The target is a prokaryotic-type class I peptide chain release factors domain-containing protein from Lentisphaerota.

Target sequence: MDSANANTHRDQWLSMSDDELFRLCRCDTRRGVGPGGQKRNKTESAVQLTHHLTGVSAMDDSSRSQHLNRQHALRKLRMEIALAIRLETTPTPTTEATAAEHAPSVNNALFALWAAHALDALHAADYRIADAAAALGMSTGRFNKELAKSPALWQKINQERTKRNLPPLRQ

Starting minibinder: SRDAKLDFFSELFEKFYELAKELGISAEEARRILADIYPNAIDKDEDEITIVDLTLDSGKEATLEFTLNDPIDDIIEKLKKIFQ

Co-folded model of the target and the binder:
Amino acid sequence: MDSANANTHRDQWLSMSDDELFRLCRCDTRRGVGPGGQKRNKTESAVQLTHHLTGVSAMDDSSRSQHLNRQHALRKLRMEIALAIRLETTPTPTTEATAAEHAPSVNNALFALWAAHALDALHAADYRIADAAAALGMSTGRFNKELAKSPALWQKINQERTKRNLPPLRQ
Amino acid sequence: SRDAKLDFFSELFEKFYELAKELGISAEEARRILADIYPNAIDKDEDEITIVDLTLDSGKEATLEFTLNDPIDDIIEKLKKIFQ
């Protein structure tokens, strides 16, 4: 009952524009407060986003620009959603997305959508890389290269492989 | 329109979380309630009736009925009565 009903909308959220997704989030701007406060006031631009329907959150304080930090936080949030929510893969995929397409650039907002589908395929394959790659129509080598583009994705995969007593992926 | 629906849900989320704070409802329960409401309403036409069966953490069951054209404050008042 929890957020499972809403989770079927994962791909909708991951394909939305930044402006659309932002409207489904709570935005907390922080004045960069740690102990003391003085020099931390320079990070008053920190942005934390919490996706209302899943409770997933992300934060960015890498810039003095609140607008840039929000943009970066949205990218991180998309990845957190992708990492948190598994959907069952269907046999008629949209892997019919017609071809063994390359993953988008990691800076592209749609990378997280690709990552979500990659993790669905991995989950269905018990995190056996060659089986998941085949399900996506990719060679194992190419799939590994795409996975390695994101340290967060790579780490998630190795956590799941450890749970299954599989050796971690090596670059 | 899609933008109008997202604005509707943005306002609904904010007001319901404020209600939840007022009534002592946990943020996690508030999130679960909204996660039941959103999927049932997001794809409806604005005047189409949404009916959502809710189960509160107390075990209480209730039904919420609304359209996307309803004033948000009316929907919030219905939710308030459900939790009372």
């Amino acid at each position: 009952m929890d957020s499972a009903n809403a989770n079927t909308h994962r791909d909708q959220w991951l394909s939305m524009s930044d402006d659309e997704l932002f409207r489904l989030c709570r935005c907390d701007t922080r004045r960069g407060v740690g102990p003391g406060g003085q020099k931390r006031n320079k990070t008053e631009s920190a942005v934390q986003l919490t996706h209302h329907l899943t409770g997933v959150s992300a934060m960015d304080d890498s810039s003095r620009s609140q607008h840039l930090n929000r943009q970066h936080a949205l990218r991180k949030l998309r990845m957190e959603i992708a990492l948190a929510i598994r959907l069952e893969t269907t046999p008629t995929p949209t892997t019919e997305a017609t071809a063994a397409e390359h993953a988008p650039s990691v800076n592209n907002a749609l990378f997280a959508l690709w990552a979500a589908h990659a993790l669905d395929a991995l989950h269905a394959a018990d995190y056996r890389i060659a089986d998941a790659a085949a399900a996506l129509g990719m060679s194992t080598g190419r799939f590994n290269k795409e996975l390695a583009k994101s340290p967060a994705l790579w780490q998630k995969i190795n956590q799941e492989r450890t749970k299954r007593n599989l050796p971690p992926l090596r670059q | 329109s899609r933008d109008a629906k997202l604005d509707f849900f943005s306002e609904l989320f904010e007001k319901f979380y404020e209600l939840a704070k007022e009534l002592g409802i946990s943020a996690e329960e508030a999130r679960r309630i909204l996660a039941d409401i959103y999927p049932n309403a997001i794809d409806k036409d604005e005047d189409e009736i949404t009916i959502v069966d809710l189960t509160l953490d107390s075990g209480k069951e209730a039904t919420l009925e609304f359209t996307l054209n309803d004033p948000i404050d009316d929907i919030i008042e219905k939710l308030k009565k459900i939790f009372q």

All structures and binding outcomes here come from computation, not from measurement.

What does L6H do to the starting design, our first baseline? L6, in the binder's first helix, rests against the target's M16, E20, R23 and L24.

Result: The substitution is expected to hurt badly, and the mutant cannot be docked with confidence. A polar ring probably suits this patch less than leucine, which can nestle among hydrophobic side chains and the stems of charged ones.

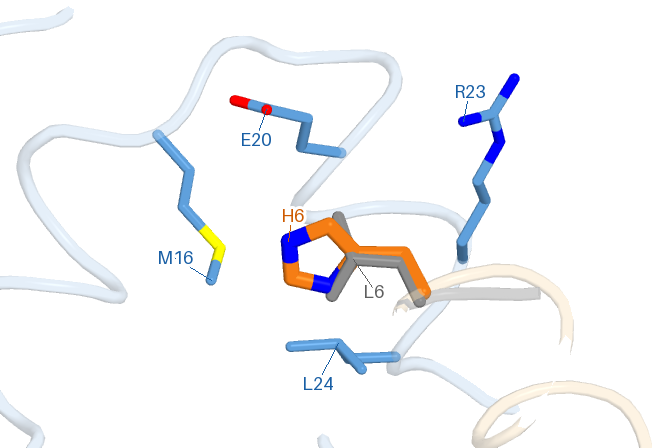
L6H beside target M16, E20, R23 and L24, with the old side chain gray, the new one orange and the target's residues blue. The close-ups each come from a single predicted structure, whose polar contacts are dashed; the text goes by what most predictions agree on, which may be fewer bonds.

What about reversing a charge with D36K? D36, in the binder's second helix, only grazes target N5.

Result: Predicted binding is about the same. The lysine lies against target A4, while binder Y38 loses a hydrogen bond to target Q12. This position seems too peripheral for its charge to matter, and the baseline stays.

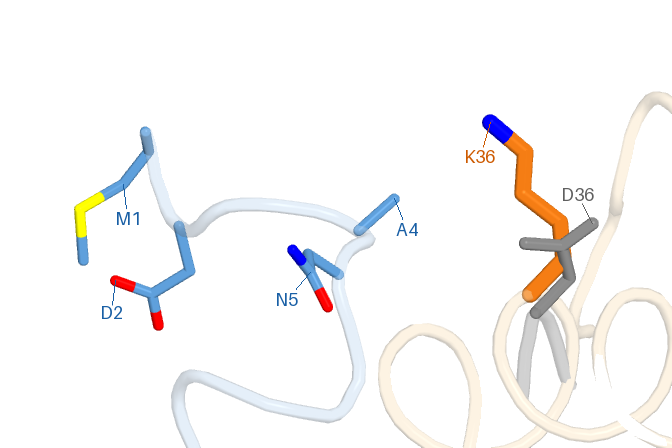
D36K with target M1, D2, A4 and N5.

How does a larger ring fare in F9W? The binder's F9, in the first helix, just brushes target L24.

Result: By the model, this mutant is less likely to bind. Tryptophan makes the same faint contact, so the interface does not explain the loss, and F9 stays.

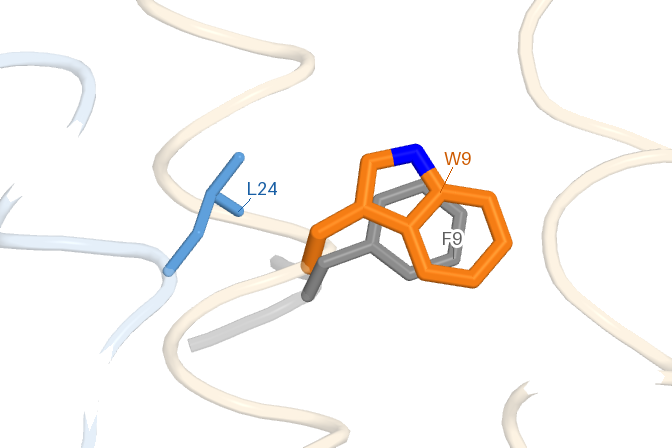
F9W with target L24.

What happens when L6E and Y38P come together? Binder L6 sits on target M16, E20, R23 and L24. Y38, in the second helix, lies against target H9, W13 and L53 and hydrogen-bonds to Q12.

Result: The pair is expected to hurt severely, and no reliable complex emerges. Glutamate would bring negative charge near target E20, while proline removes the ring and may distort the helix. Either could be responsible.

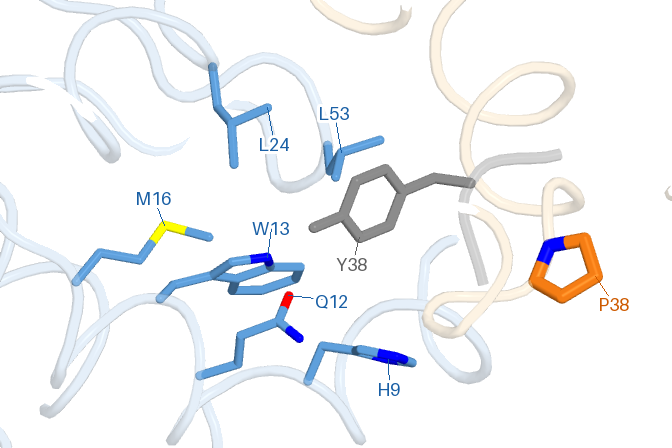
Y38P, laid onto the earlier design's pose, with target H9, Q12, W13, M16, L24 and L53.

How does the design respond to R31N? From the binder's second helix, R31 lies along the target loop of H52, L53 and T54 and hydrogen-bonds to target S3.

Result: The model finds binding far less likely and gives no trustworthy placement. Asparagine is polar too, but may lack the reach or charge that arginine brings to this loop.

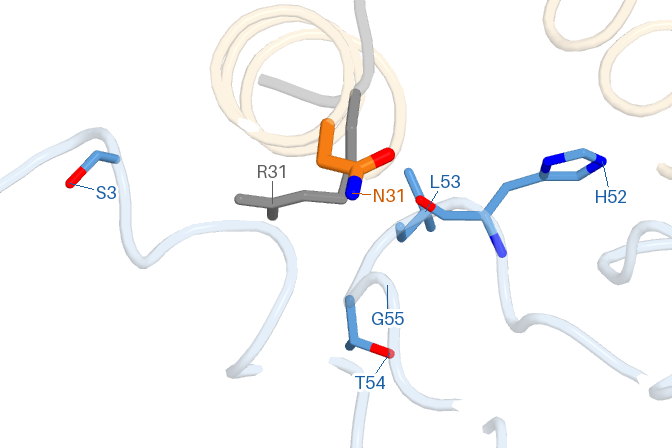
R31N with target S3, H52, L53, T54 and G55.

What comes of trading a ring for an acid in Y17E? Y17, in the binder's first helix, leans on target H52 and hydrogen-bonds to its backbone.

Result: This substitution is expected to help. E17 hydrogen-bonds to H52 and forms a salt bridge with R26 on a target strand. Elsewhere, binder P39 gains contact with target H9, and binder F13 loses its packing against target L24. The new charge pair plausibly explains the gain, and Y17E joins the baseline.

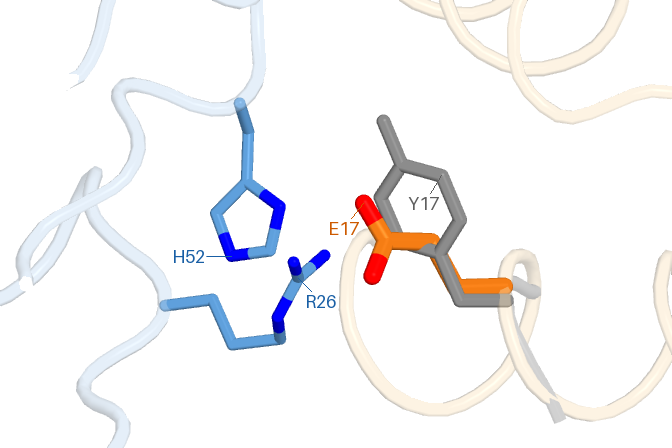
Y17E with target R26 and H52.

Does an acid suit position 31, in R31E? In the current baseline, the binder's arginine stretches over target L53, T54 and G55.

Result: The mutant is much less likely to bind, by the model. Glutamate only skims the target from H52 to G55. As with asparagine, the loss of a long, positive side chain may be the cause.

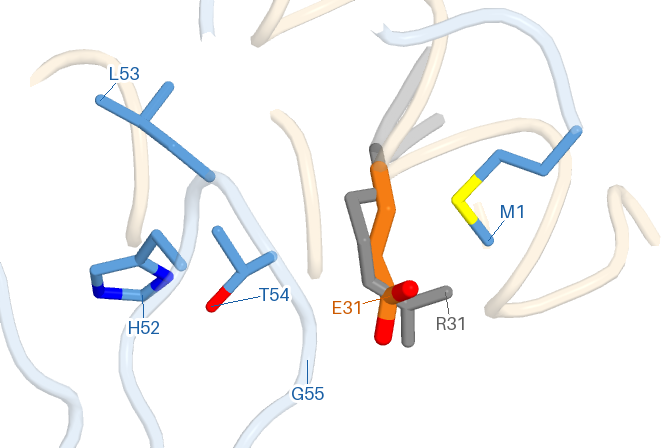
R31E with target M1, H52, L53, T54 and G55.

What is the effect of Y38L, which keeps the site hydrophobic? Binder Y38 now rests on target H9 and L53.

Result: Leucine is expected to hurt greatly, leaving the binder's placement uncertain. Hydrophobicity alone seems insufficient, perhaps because spanning the target's helix and loop takes tyrosine's broad ring or its hydroxyl.

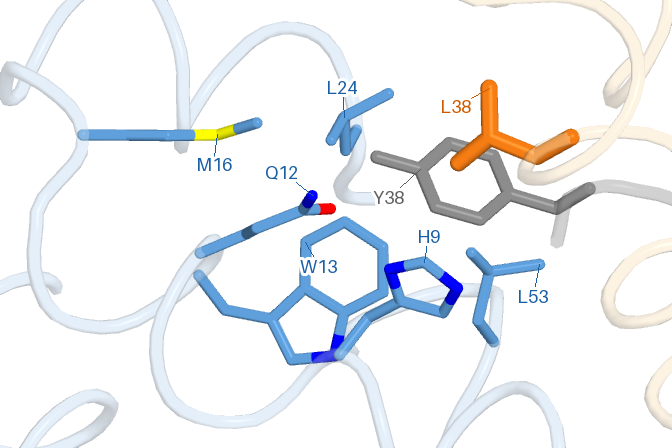
Y38L with target H9, Q12, W13, M16, L24 and L53.

What follows from combining E14N and I33T? Neither E14, in the binder's first helix, nor I33, in its second, makes lasting contact with the target.

Result: The model rates this mutant more likely to bind. N14 hydrogen-bonds to target H52, T33 still has no stable contact, and binder R31 gains a hydrogen bond to the backbone of target L53. A firmer hold on that loop may be the reason, but neither substitution is tested alone. Both enter the baseline.

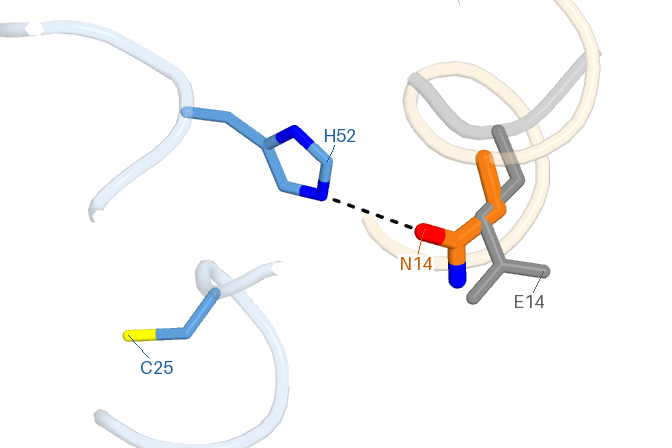
E14N with target C25 and H52.

How does P39E turn out? P39, in the binder's second helix, currently sits against A4 and A6 near the target's N-terminus.

Result: The change is expected to help. E39 hydrogen-bonds to target H9, and neighbouring binder Y38 gains a hydrogen bond to target W13. Binder R31 settles against target G55 but loses its bond to the L53 backbone. Glutamate probably offers H9 a polar partner that proline cannot, and P39E is carried forward.

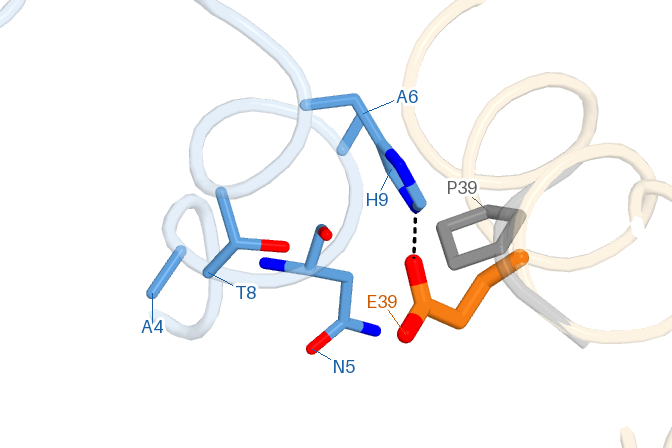
P39E with target A4, N5, A6, T8 and H9.

What does a lysine do in L34K? L34, in the binder's second helix, makes only glancing contact with target H52 and L53.

Result: The predicted chance of binding is essentially unchanged. K34 lies against target H52 and hydrogen-bonds to it, but binder E17 loses those same interactions. Binder R31 also trades its contact with target G55 for a bond to the L53 backbone. Gains and losses appear to cancel, and the baseline keeps L34.

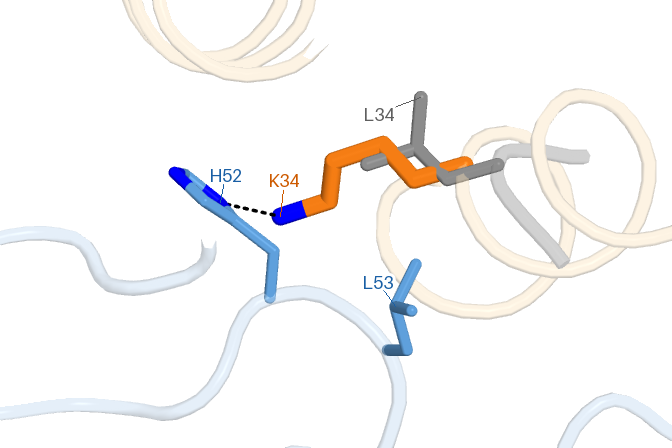
L34K with target H52 and L53.

How does Y38I compare with the baseline? The binder's tyrosine now presses on target H9 and L53 and hydrogen-bonds to W13.

Result: Binding becomes far less likely in the model, which finds no convincing arrangement. Like leucine, isoleucine has neither ring nor hydroxyl, so these mutants cannot tell us which feature matters more.

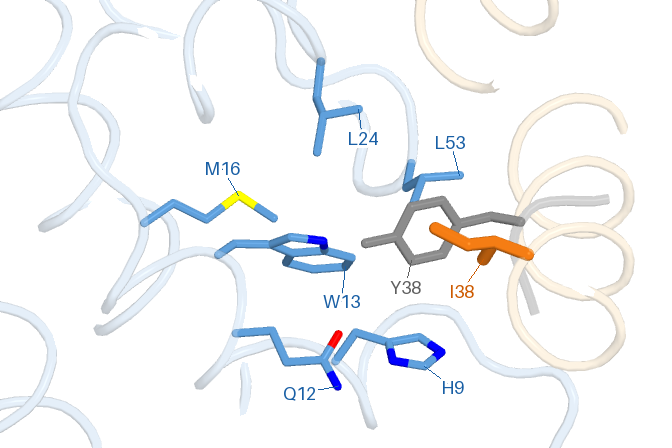
Y38I with target H9, Q12, W13, M16, L24 and L53.

What if L34K is paired with A35M? In the binder's second helix, L34 grazes target H52 and L53, and A35 lightly touches target A6 and L53.

Result: Together they are expected to hurt badly, with no dependable complex predicted. L34K alone makes little difference on this baseline, which points to methionine, by itself or alongside the lysine. There may be too little room for it where alanine sits.

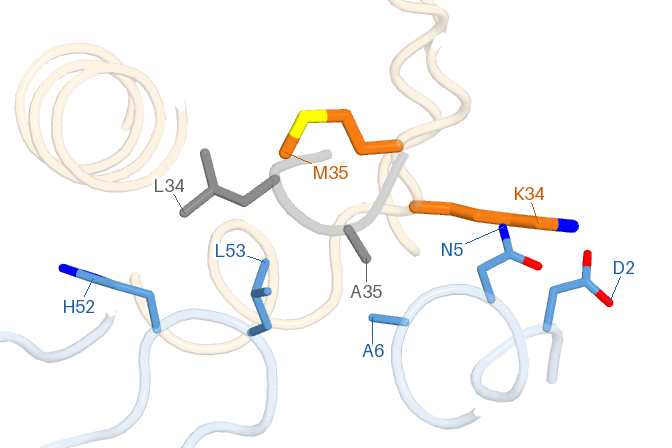
A35M and L34K, laid onto the earlier design's pose, with target D2, N5, A6, H52 and L53.

What does a small polar side chain do in R31S? Binder R31 now lies across target T54 and G55.

Result: By the model, the mutant is far less likely to bind. Serine hydrogen-bonds to the backbone of target H52 and binder L34 moves against that histidine, but binder E39 loses its bond to target H9. Serine, asparagine and glutamate are all shorter than arginine and lack its positive charge, so either property could be what counts.

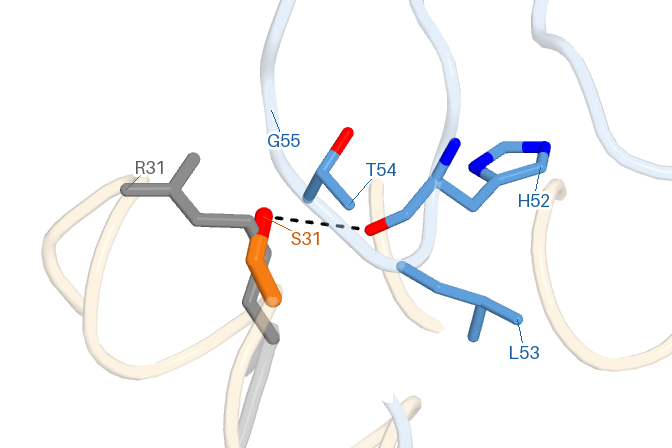
R31S with target H52, L53, T54 and G55.

And what of R32K, next door in the second helix? Binder R32 has no persistent contact with the target.

Result: The substitution is expected neither to help nor to hurt. Lysine touches target S3, but keeping the same charge at the margin of the interface apparently changes little. The baseline retains R32.

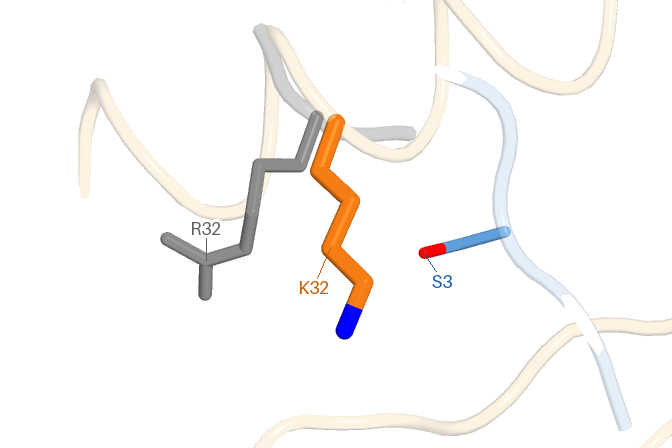
R32K with target S3.

The best design overall carries E14N, Y17E, I33T and P39E. The model finds it far more likely to bind than the starting design and is confident of its interface.

Final sequence: SRDAKLDFFSELFNKFEELAKELGISAEEARRTLADIYENAIDKDEDEITIVDLTLDSGKEATLEFTLNDPIDDIIEKLKKIFQ

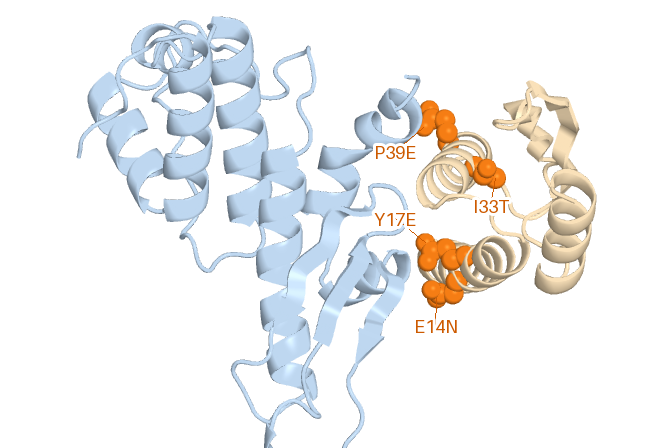
The whole final complex, with the target pale blue, the binder pale orange and the side chains that differ from the start as orange spheres.

For this target, the predictions favor keeping leucine at binder position 6 against target E20, R23 and L24, a long, positive arginine at 31 across target T54 and G55, and tyrosine at 38 against target H9, W13 and L53. Around these, they favor polar partners: glutamate at 17 for target R26 and H52, glutamate at 39 for target H9, and asparagine at 14 for target H52, though that one is tested only with I33T.

Other modelled contacts go untested. Binder R2 pairs with target E20, binder D3 and D7 pair with target R23, binder S10 bonds to the R23 backbone, and binder F13 rests on target H52 and L53.

The predictions argue against histidine at binder position 6, tryptophan at 9, shorter neutral or acidic residues at 31, aliphatic residues at 38, and probably added bulk at 35. Lysine at 32, 34 or 36 is tolerated on its own but brings no expected gain.